The target is a bacterial anti-sigma factor antagonist.

Target sequence: MQSLRRALGLPSVVGCRSVSLDVQTRQTEAGVTVVVPSGRLDVAGAPALKEAIGDAVKNGPPRLVIDLEGVSFVDSTGLGSVIAALKLVRGSRGDLRLAAPNQQVRVVLELTTLDRVFAYYPTVEDALTDF

Starting nanobody, numbered sequentially along the chain: QVQLVESGGGLVQAGGSLRLSCAASGFTFDVWRMEWYRQAPGKEREGLAYIGWYGHGTRYADSVKGRFTISRDNAKNTVYLQMNSLKPEDTAVYYCNVVLLDDDDNVHGYWGQGTQVTVSA

The two are predicted to dock like this:
Amino acid sequence: MQSLRRALGLPSVVGCRSVSLDVQTRQTEAGVTVVVPSGRLDVAGAPALKEAIGDAVKNGPPRLVIDLEGVSFVDSTGLGSVIAALKLVRGSRGDLRLAAPNQQVRVVLELTTLDRVFAYYPTVEDALTDF
Amino acid sequence: QVQLVESGGGLVQAGGSLRLSCAASGFTFDVWRMEWYRQAPGKEREGLAYIGWYGHGTRYADSVKGRFTISRDNAKNTVYLQMNSLKPEDTAVYYCNVVLLDDDDNVHGYWGQGTQVTVSA
Repeated sequence: MQSLRRALGLPSVVGCRSVSLDVQTRQTEAGVTVVVPSGRLDVAGAPALKEAIGDAVKNGPPRLVIDLEGVSFVDSTGLGSVIAALKLVRGSRGDLRLAAPNQQVRVVLELTTLDRVFAYYPTVEDALTDF
Repeated sequence: QVQLVESGGGLVQAGGSLRLSCAASGFTFDVWRMEWYRQAPGKEREGLAYIGWYGHGTRYADSVKGRFTISRDNAKNTVYLQMNSLKPEDTAVYYCNVVLLDDDDNVHGYWGQGTQVTVSA
């Protein structure tokens, strides 16, 4: 959030929604936080996801689902942010599940062997079952 | 150092049972998925079962579902494979496996040395 952007009436960098990734969250009745990124998980989008996960862990039970349905693309930087989220949640004695990855994301998980590290599900409903 | 040590293999007659153990060390055991694989002579290694960490369940290959049961004891850092109603086609070397993330976010796959199971007709 830089002074020049504030002076020109431009959105704050801290509060600015990147064209790369929008992140919304909701909480289920059982206390699971569903994190809903939309756009690209790349170098521009990764900080928004990391912030949302950090807030969810700070402000509630560390039981999280990341809904990937709106995620069109993941590169190595974006994947790194999902890995960091997993480590943070597990460090808080919680768990993180992935839901609705598209074909590109599933292939990336398989090629990196992260499909053995993450629990991922076809739908958010499936990811919430027994969570 | 990550180590996986399988034990409990041996020779058994068809219809019999064996319980395999995999003792794990060198990582935080209870937060990772543990898996069993086998490899018969001249065949590719096949996944048999896995058991998830907290809140996750188990999954089985169709070839062993109903006959094999995976379980874990987090206090002993050990994963088990109970094998019942054994058939000659279950003859193989059995391996446990884990895939971990280290502090630098590198993915590492680890295998035990395996334990031989031989099922005679």

All structures and outcomes described here come from computation, and none has been measured in the laboratory.

## Trial 1: Position 30

Tryptophan in place of Asp30, in the binder's CDR1, is predicted to be harmless but no improvement, so the starting design remains the current lead. The aspartate has no steady contact with the target. The variant cannot be placed reliably, which leaves the ring's role uncertain.

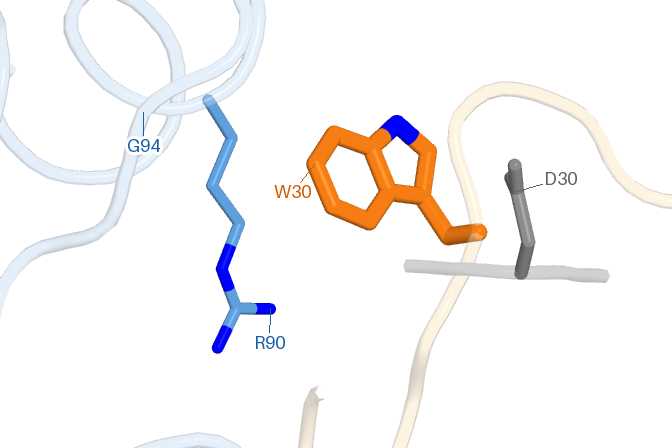
Tryptophan (orange) in place of Asp30 (gray), with target residues Arg90 and Gly94 in blue. These views use one predicted model apiece and draw its polar contacts as dashes; the discussion ignores those that don't recur across predictions.

## Trial 2: Positions 52 and 55

With tryptophan in place of Gly52 and alanine in place of Gly55, both in CDR2, predicted affinity increases, and the pair is carried forward. Neither glycine had a steady partner. Trp52 now lies against target Arg116, Val117, Phe118 and Ala119, the binder shifts, and its Tyr54 meets target Ala119. Ala55 makes no lasting contact. A large ring covering a mostly nonpolar stretch is the likely benefit, although neither substitution is tested alone.

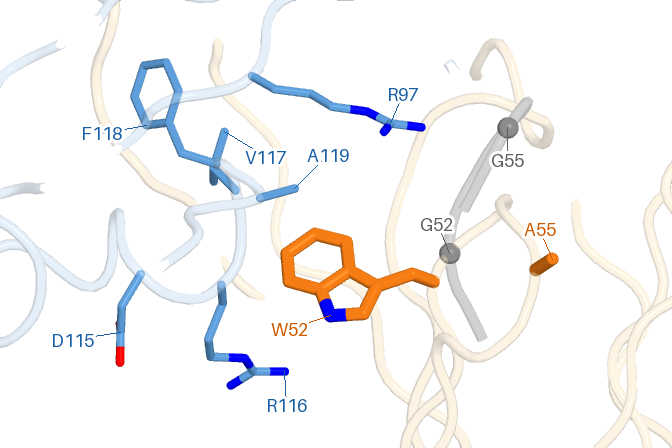
Tryptophan in place of Gly52 and alanine in place of Gly55, with target Arg97 and Asp115 through Ala119.

## Trial 3: Position 30 again

On this background, tryptophan in place of Asp30 is predicted to be helpful and joins the current lead. The ring only grazes target Arg90, but the neighboring binder residue Phe29 gains a backbone hydrogen bond to that arginine and rests against it and target Gly91. Binder Val31, Trp53 and Tyr54 each give up some packing. The benefit may come from a resettled CDR1, and the contrast with trial 1 shows that it depends on the surrounding sequence.

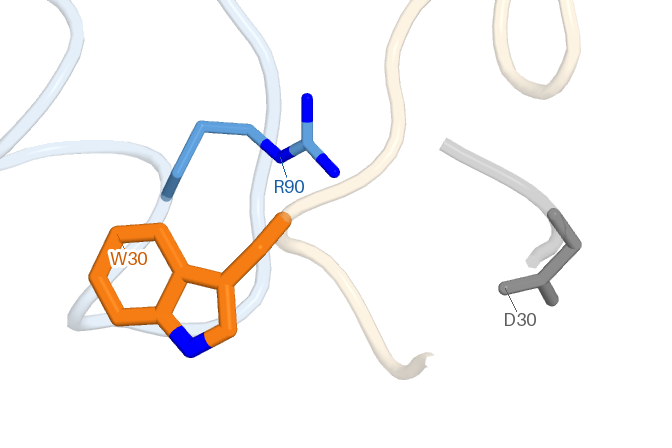
Tryptophan in place of Asp30, with target Arg90 and the old binder overlaid on the new pose.

## Trial 4: Position 54

Glycine in place of Tyr54, in CDR2, is predicted to be harmful and is not kept. The tyrosine lay against target Arg90 and made a backbone hydrogen bond to target Arg97, while glycine holds neither contact. The binder also shifts, and its Phe29 lets go of target Arg90 and Gly91, so the cost seems to spread across two loops.

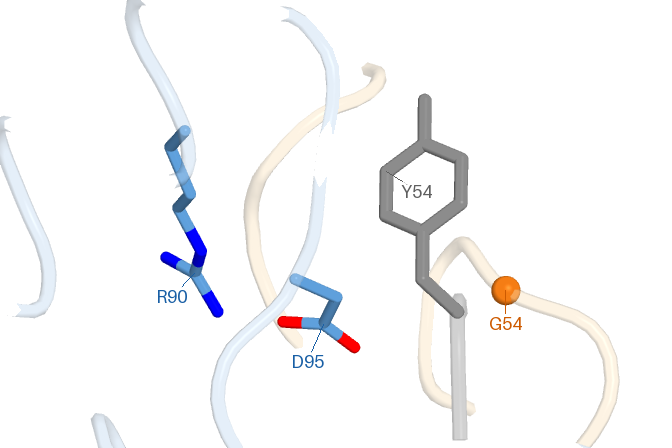
Glycine in place of Tyr54, with target Arg90 and Asp95.

## Trial 5: Positions 29, 30 and 105

Glutamine in place of Phe29 and tyrosine in place of Trp30 in CDR1, with methionine in place of Asp105 in CDR3, sharply decrease predicted affinity. In the current lead, Phe29 covers target Arg90, Gly91 and Arg93, while Asp105 touches target Ile83 and forms a salt bridge with target Lys87. Disturbing both patches may be too much, but the variant has no trustworthy structure to confirm this.

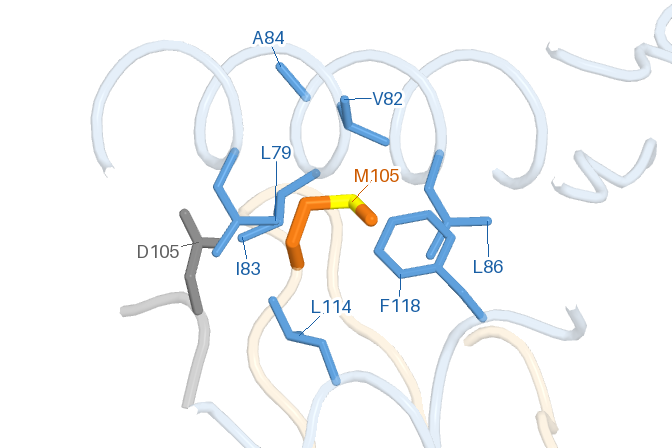
Methionine in place of Asp105, overlaid on the earlier pose, with target residues including Ile83, Leu86 and Leu114.

## Trial 6: Positions 29, 54 and 105

Tyrosine in place of Phe29, glycine in place of Tyr54 and asparagine in place of Asp105 are together predicted to be helpful, and all three enter the current lead. Asn105 stays against target Ile83 and replaces the salt bridge to target Lys87 with a hydrogen bond. Tyr29 has no steady contact, and Gly54 just brushes target Asp95.

Elsewhere, binder Trp32 gains packing on target Lys87, binder Trp53 meets target Arg90, and binder Arg59 hydrogen bonds to the backbone of target Tyr120. These gains may outweigh packing lost by the binder's Trp52 and Ala55. Glycine at 54 was unfavorable alone, so its companions appear to offset or alter its effect.

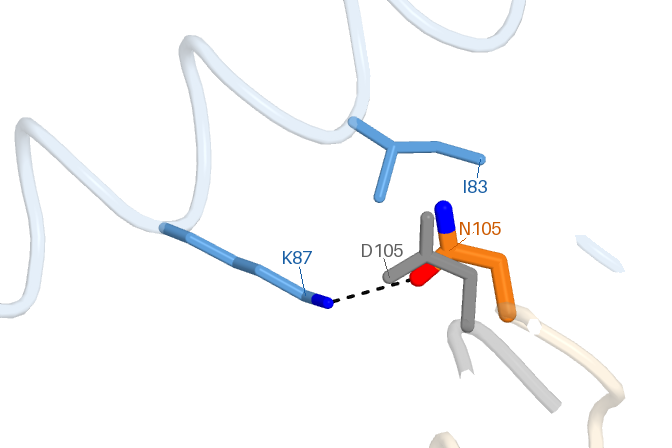
Asparagine in place of Asp105, with target Ile83 and Lys87.

## Trial 7: Position 109

With asparagine in place of Gly109, in CDR3, predicted affinity decreases greatly, and the glycine stays. It hardly reaches target Arg116, whereas the new amide forms a hydrogen bond to that residue. The contacts do not explain the loss, a reminder that an extra hydrogen bond need not improve an interface.

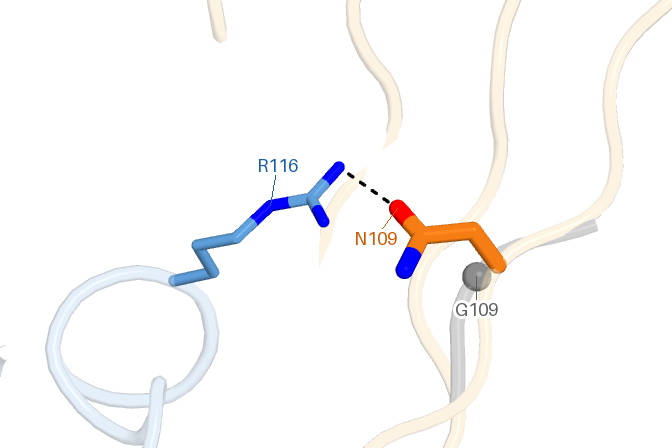
Asparagine in place of Gly109, with target Arg116.

## Trial 8: Positions 30 and 31

Leucine in place of Trp30 and aspartate in place of Val31, both in CDR1, are predicted to be very harmful. In the current lead, Trp30 now spreads over target Lys87, Arg90 and Gly91, and leucine keeps none of this. Asp31 retains the backbone hydrogen bond to target Arg90 and adds a salt bridge to target Arg97, but sits near the like charge of target Asp95. The pose moves, and binder Trp32 comes off target Leu86, Lys87 and Arg90. The new contacts probably cannot repay the lost aromatic cover on this helix.

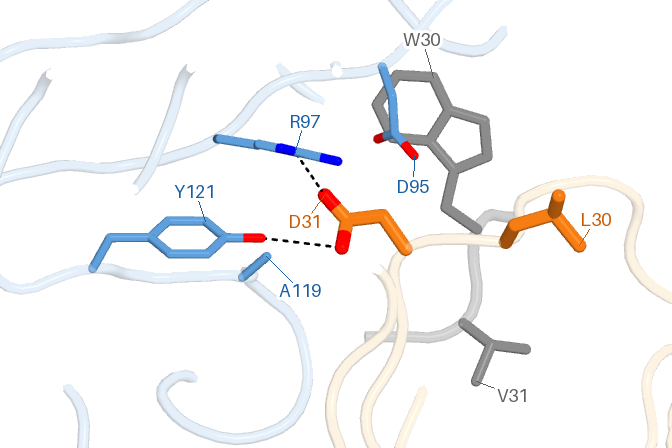
Aspartate in place of Val31 and leucine in place of Trp30, with target Asp95, Arg97, Ala119 and Tyr121 and the old binder overlaid on the new pose.

## Trial 9: Positions 31 and 53

Tyrosine in place of Val31, with aspartate in place of Trp53 in CDR2, brings a large decrease in predicted affinity. Tyr31 loses the backbone hydrogen bond to target Arg90. Where Trp53 lay across target Arg90 and Arg93, Asp53 makes a salt bridge and a backbone hydrogen bond to the former. Binder Trp30, Trp32 and Trp52 all lose packing, which seems to matter more than the charge pair or the new contacts from binder Ala55 and His56.

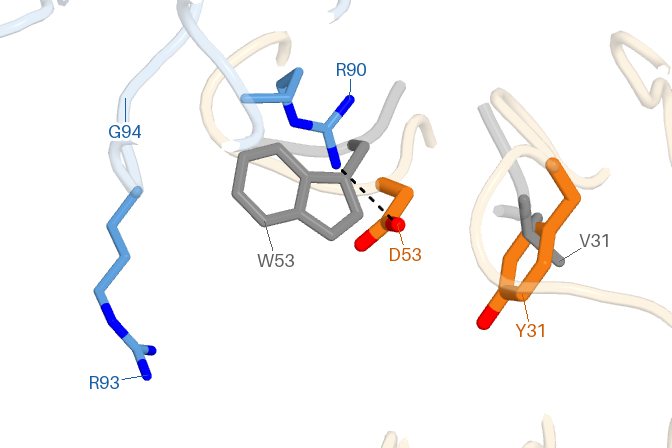
Aspartate in place of Trp53 and tyrosine in place of Val31, with target Arg90, Arg93 and Gly94.

## Trial 10: Positions 31, 99 and 109

The combination of asparagine in place of Val31, glutamate in place of Val99 and methionine in place of Gly109 is predicted to be strongly harmful. Val31 bonds through its backbone to target Arg90, and in CDR3 Val99 rests on target Arg116, which Gly109 skims. Glutamate might look a natural partner for that arginine, but no reliable pose emerges, and the blame cannot be divided.

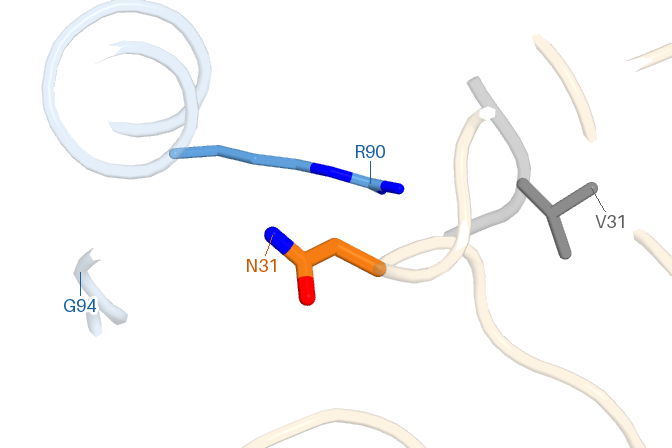
Asparagine in place of Val31, overlaid on the earlier pose, with target Arg90 and Gly94.

## Trial 11: Positions 54, 101 and 107

With tyrosine in place of Gly54, glycine in place of Leu101 and proline in place of Val107, predicted affinity decreases steeply. The CDR3 residues Leu101 and Val107 together cover target Thr113, Leu114 and Val117, whereas Gly54 makes little contact. Glycine removes a nonpolar side chain and proline constrains the backbone, so damage to this patch is plausible, though the variant's placement is too uncertain to tell.

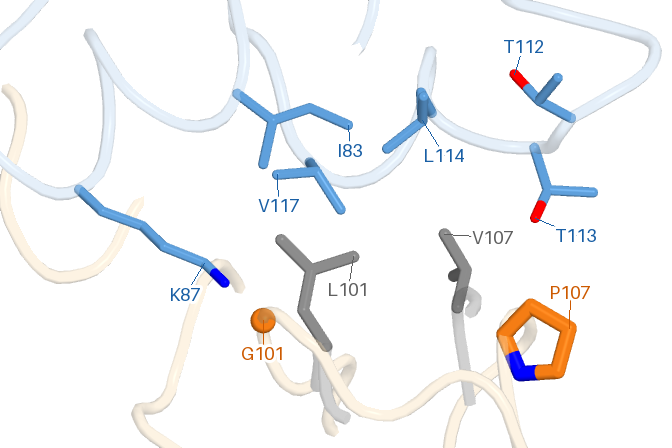
Proline in place of Val107 and glycine in place of Leu101, overlaid on the earlier pose, with target residues including Thr113, Leu114 and Val117.

## Trial 12: Positions 31 and 101

Threonine in place of Val31 and glycine in place of Leu101 are predicted to be very harmful. Threonine resembles valine in shape and could in principle keep the backbone bond to target Arg90, but glycine cannot replace leucine against target Val117. That casts suspicion on position 101, although the pose is unresolved and every variant at 31 has also fared badly.

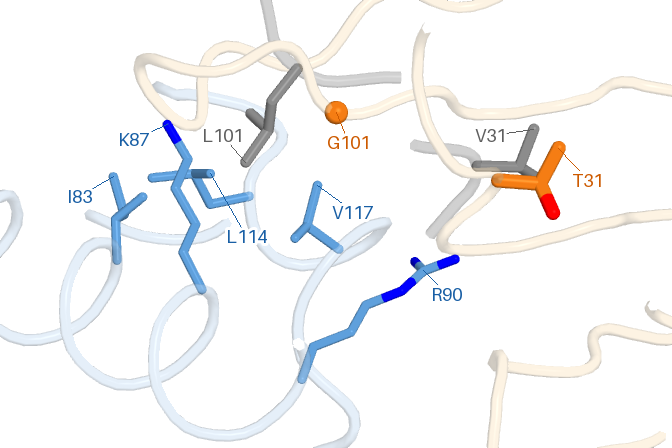
Glycine in place of Leu101 and threonine in place of Val31, overlaid on the earlier pose, with target residues including Arg90 and Val117.

## Trial 13: Position 109 again

Threonine in place of Gly109 leaves predicted affinity about unchanged, and the current lead keeps its glycine. Both residues only skim target Arg116, though with threonine the binder's Asn97 loses its hydrogen bond to that arginine. Position 109 can therefore accept a side chain, but the contacts do not show why threonine is tolerated and asparagine is not.

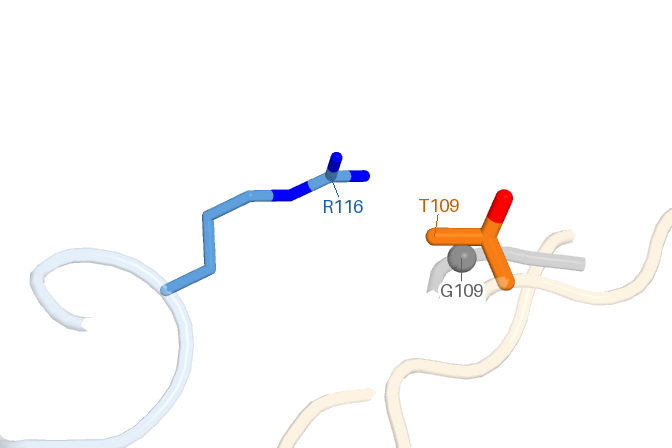
Threonine in place of Gly109, with target Arg116.

## Trial 14: Position 53

Phenylalanine in place of Trp53, in CDR2, increases predicted affinity and is carried forward. The tryptophan lay on target Arg90 and Arg93. Phenylalanine keeps the first and reaches target Leu86 and Asp95, suggesting that the smaller ring fits better at the end of the helix. The gain comes despite the binder's framework Arg72 approaching the like charge of target Arg90.

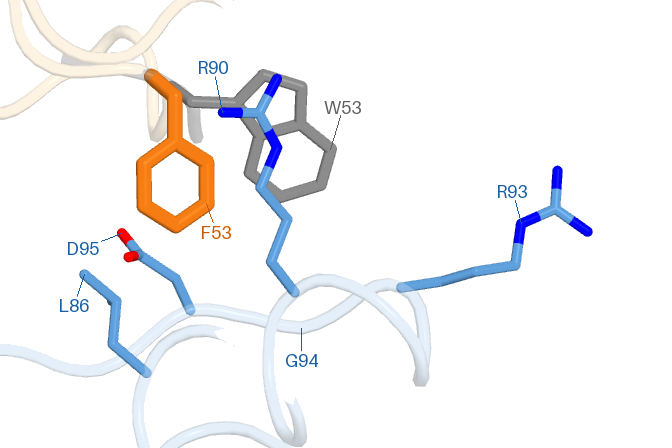
Phenylalanine in place of Trp53, with target Leu86, Arg90, Arg93, Gly94 and Asp95.

## Trial 15: Positions 97, 101 and 105

In CDR3, isoleucine in place of Asn97, asparagine in place of Leu101 and leucine in place of Asn105 are predicted to be severely harmful. The two original asparagines hydrogen bond to target Arg116 and Lys87, and Leu101 sits on target Val117. Each substitution reverses the polarity of a contact residue, a plausible cause that remains unconfirmed without a dependable model of the complex.

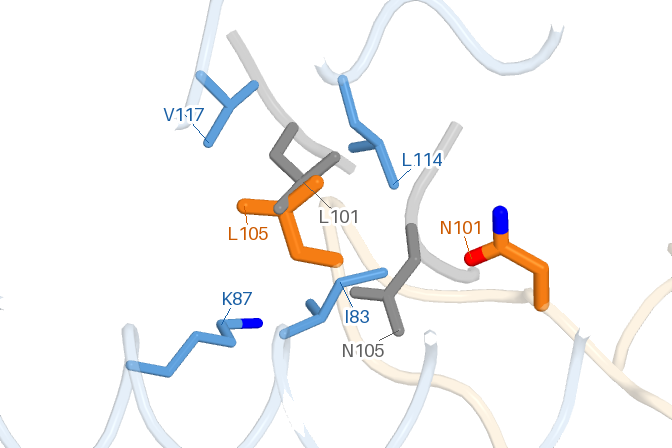
Leucine in place of Asn105 and asparagine in place of Leu101, with target Ile83, Lys87, Leu114 and Val117.

## Trial 16: Position 97

With phenylalanine in place of Asn97, predicted affinity decreases sharply. The ring cannot reproduce the amide's hydrogen bond to target Arg116, and no convincing pose is found. That bond was lost at no apparent cost in trial 13, so a poor fit of the new side chain is the likelier problem.

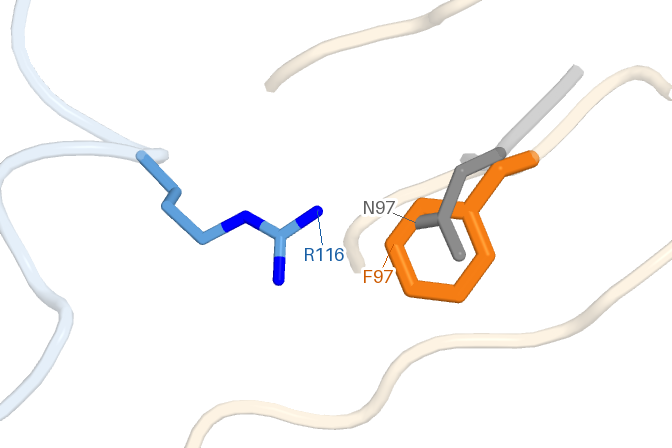
Phenylalanine in place of Asn97, with target Arg116.

## Trial 17: Positions 54 and 97

Glutamate in place of Gly54 and glutamine in place of Asn97 are predicted to be highly harmful. Glu54 brings a negative charge close to target Asp95, which glycine only brushed, and binder Phe53 comes away from target Leu86. Gln97 preserves the hydrogen bond to target Arg116. Repulsion is a reasonable explanation, but the longer amide may also fit poorly.

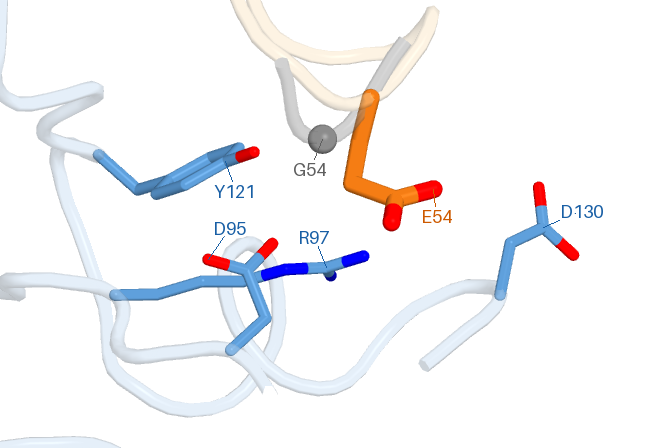
Glutamate in place of Gly54, with target Asp95, Arg97, Tyr121 and Asp130 and the old binder overlaid on the new pose.

## Trial 18: Positions 52, 53 and 109

Glutamate in place of Trp52, tryptophan in place of Phe53 and aspartate in place of Gly109 greatly decrease predicted affinity, so the current lead stands. Trp52 hydrogen bonds to the backbone of target Asp115 and Phe118 and covers target Val117 through Ala119, a role glutamate is unlikely to fill. The variant also undoes trial 14 and adds a charge where glycine skimmed target Arg116. Its pose is uncertain, and these effects cannot be separated.

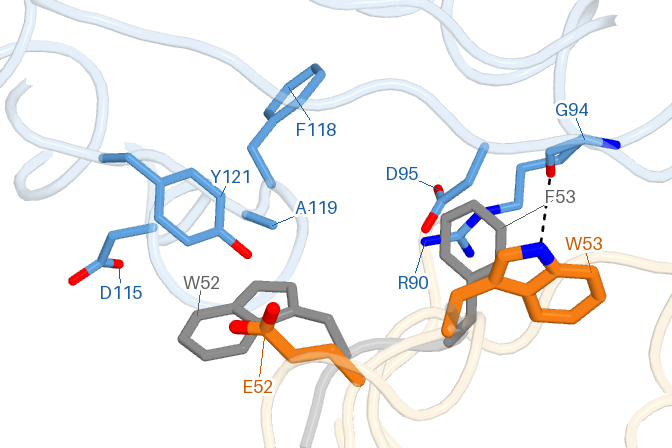
Tryptophan in place of Phe53 and glutamate in place of Trp52, with target residues including Arg90, Asp95, Asp115 and Phe118.

## The resulting design

The best design overall is the one from trial 14: QVQLVESGGGLVQAGGSLRLSCAASGFTYWVWRMEWYRQAPGKEREGLAYIWFGAHGTRYADSVKGRFTISRDNAKNTVYLQMNSLKPEDTAVYYCNVVLLDDDNNVHGYWGQGTQVTVSA

It differs from the start by Tyr29, Trp30, Trp52, Phe53, Gly54, Ala55 and Asn105. Its predicted affinity is far higher, and its interface is modelled with confidence.

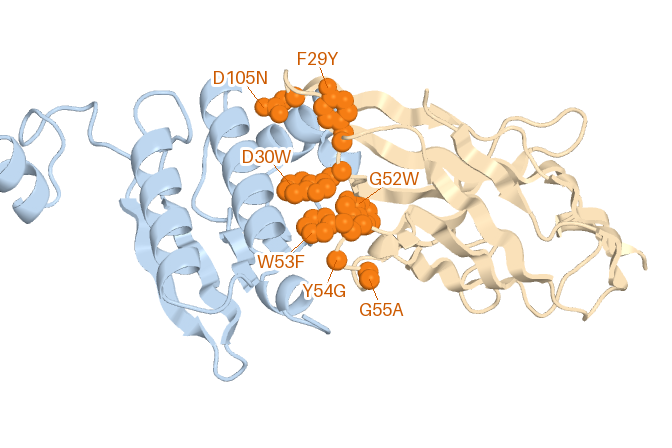
The final complex, with the target pale blue, the binder pale orange and the side chains that differ from the start as orange spheres.

## What this target wants

The predictions favor aromatic cover on two target patches. On the helix bearing Leu86, Lys87 and Arg90, it comes from binder Trp30, Trp32 and Phe53, with phenylalanine preferred over tryptophan at 53. On the target stretch from Asp115 to Ala119, binder Trp52 supplies both packing and hydrogen bonds to the backbone.

Around these rings, the favored binder keeps aliphatic side chains at 99, 101 and 107 against target Thr113, Leu114, Arg116 and Val117, and valine at 31, whose backbone bonds to target Arg90. Binder Arg33, Glu35 and Asn97 surround target Arg116, and no replacement tried at 97 fares well. Binder Asn105 offers target Lys87 a polar partner, and binder Arg59 reaches the backbone of target Tyr120.

The predictions argue against phenylalanine at binder position 97 and asparagine at 109. Less certainly, because the substitutions came in groups, they discourage acids at 52 to 54, replacing Val31 or Leu101, and trading aromatic packing for salt bridges to the target's arginines.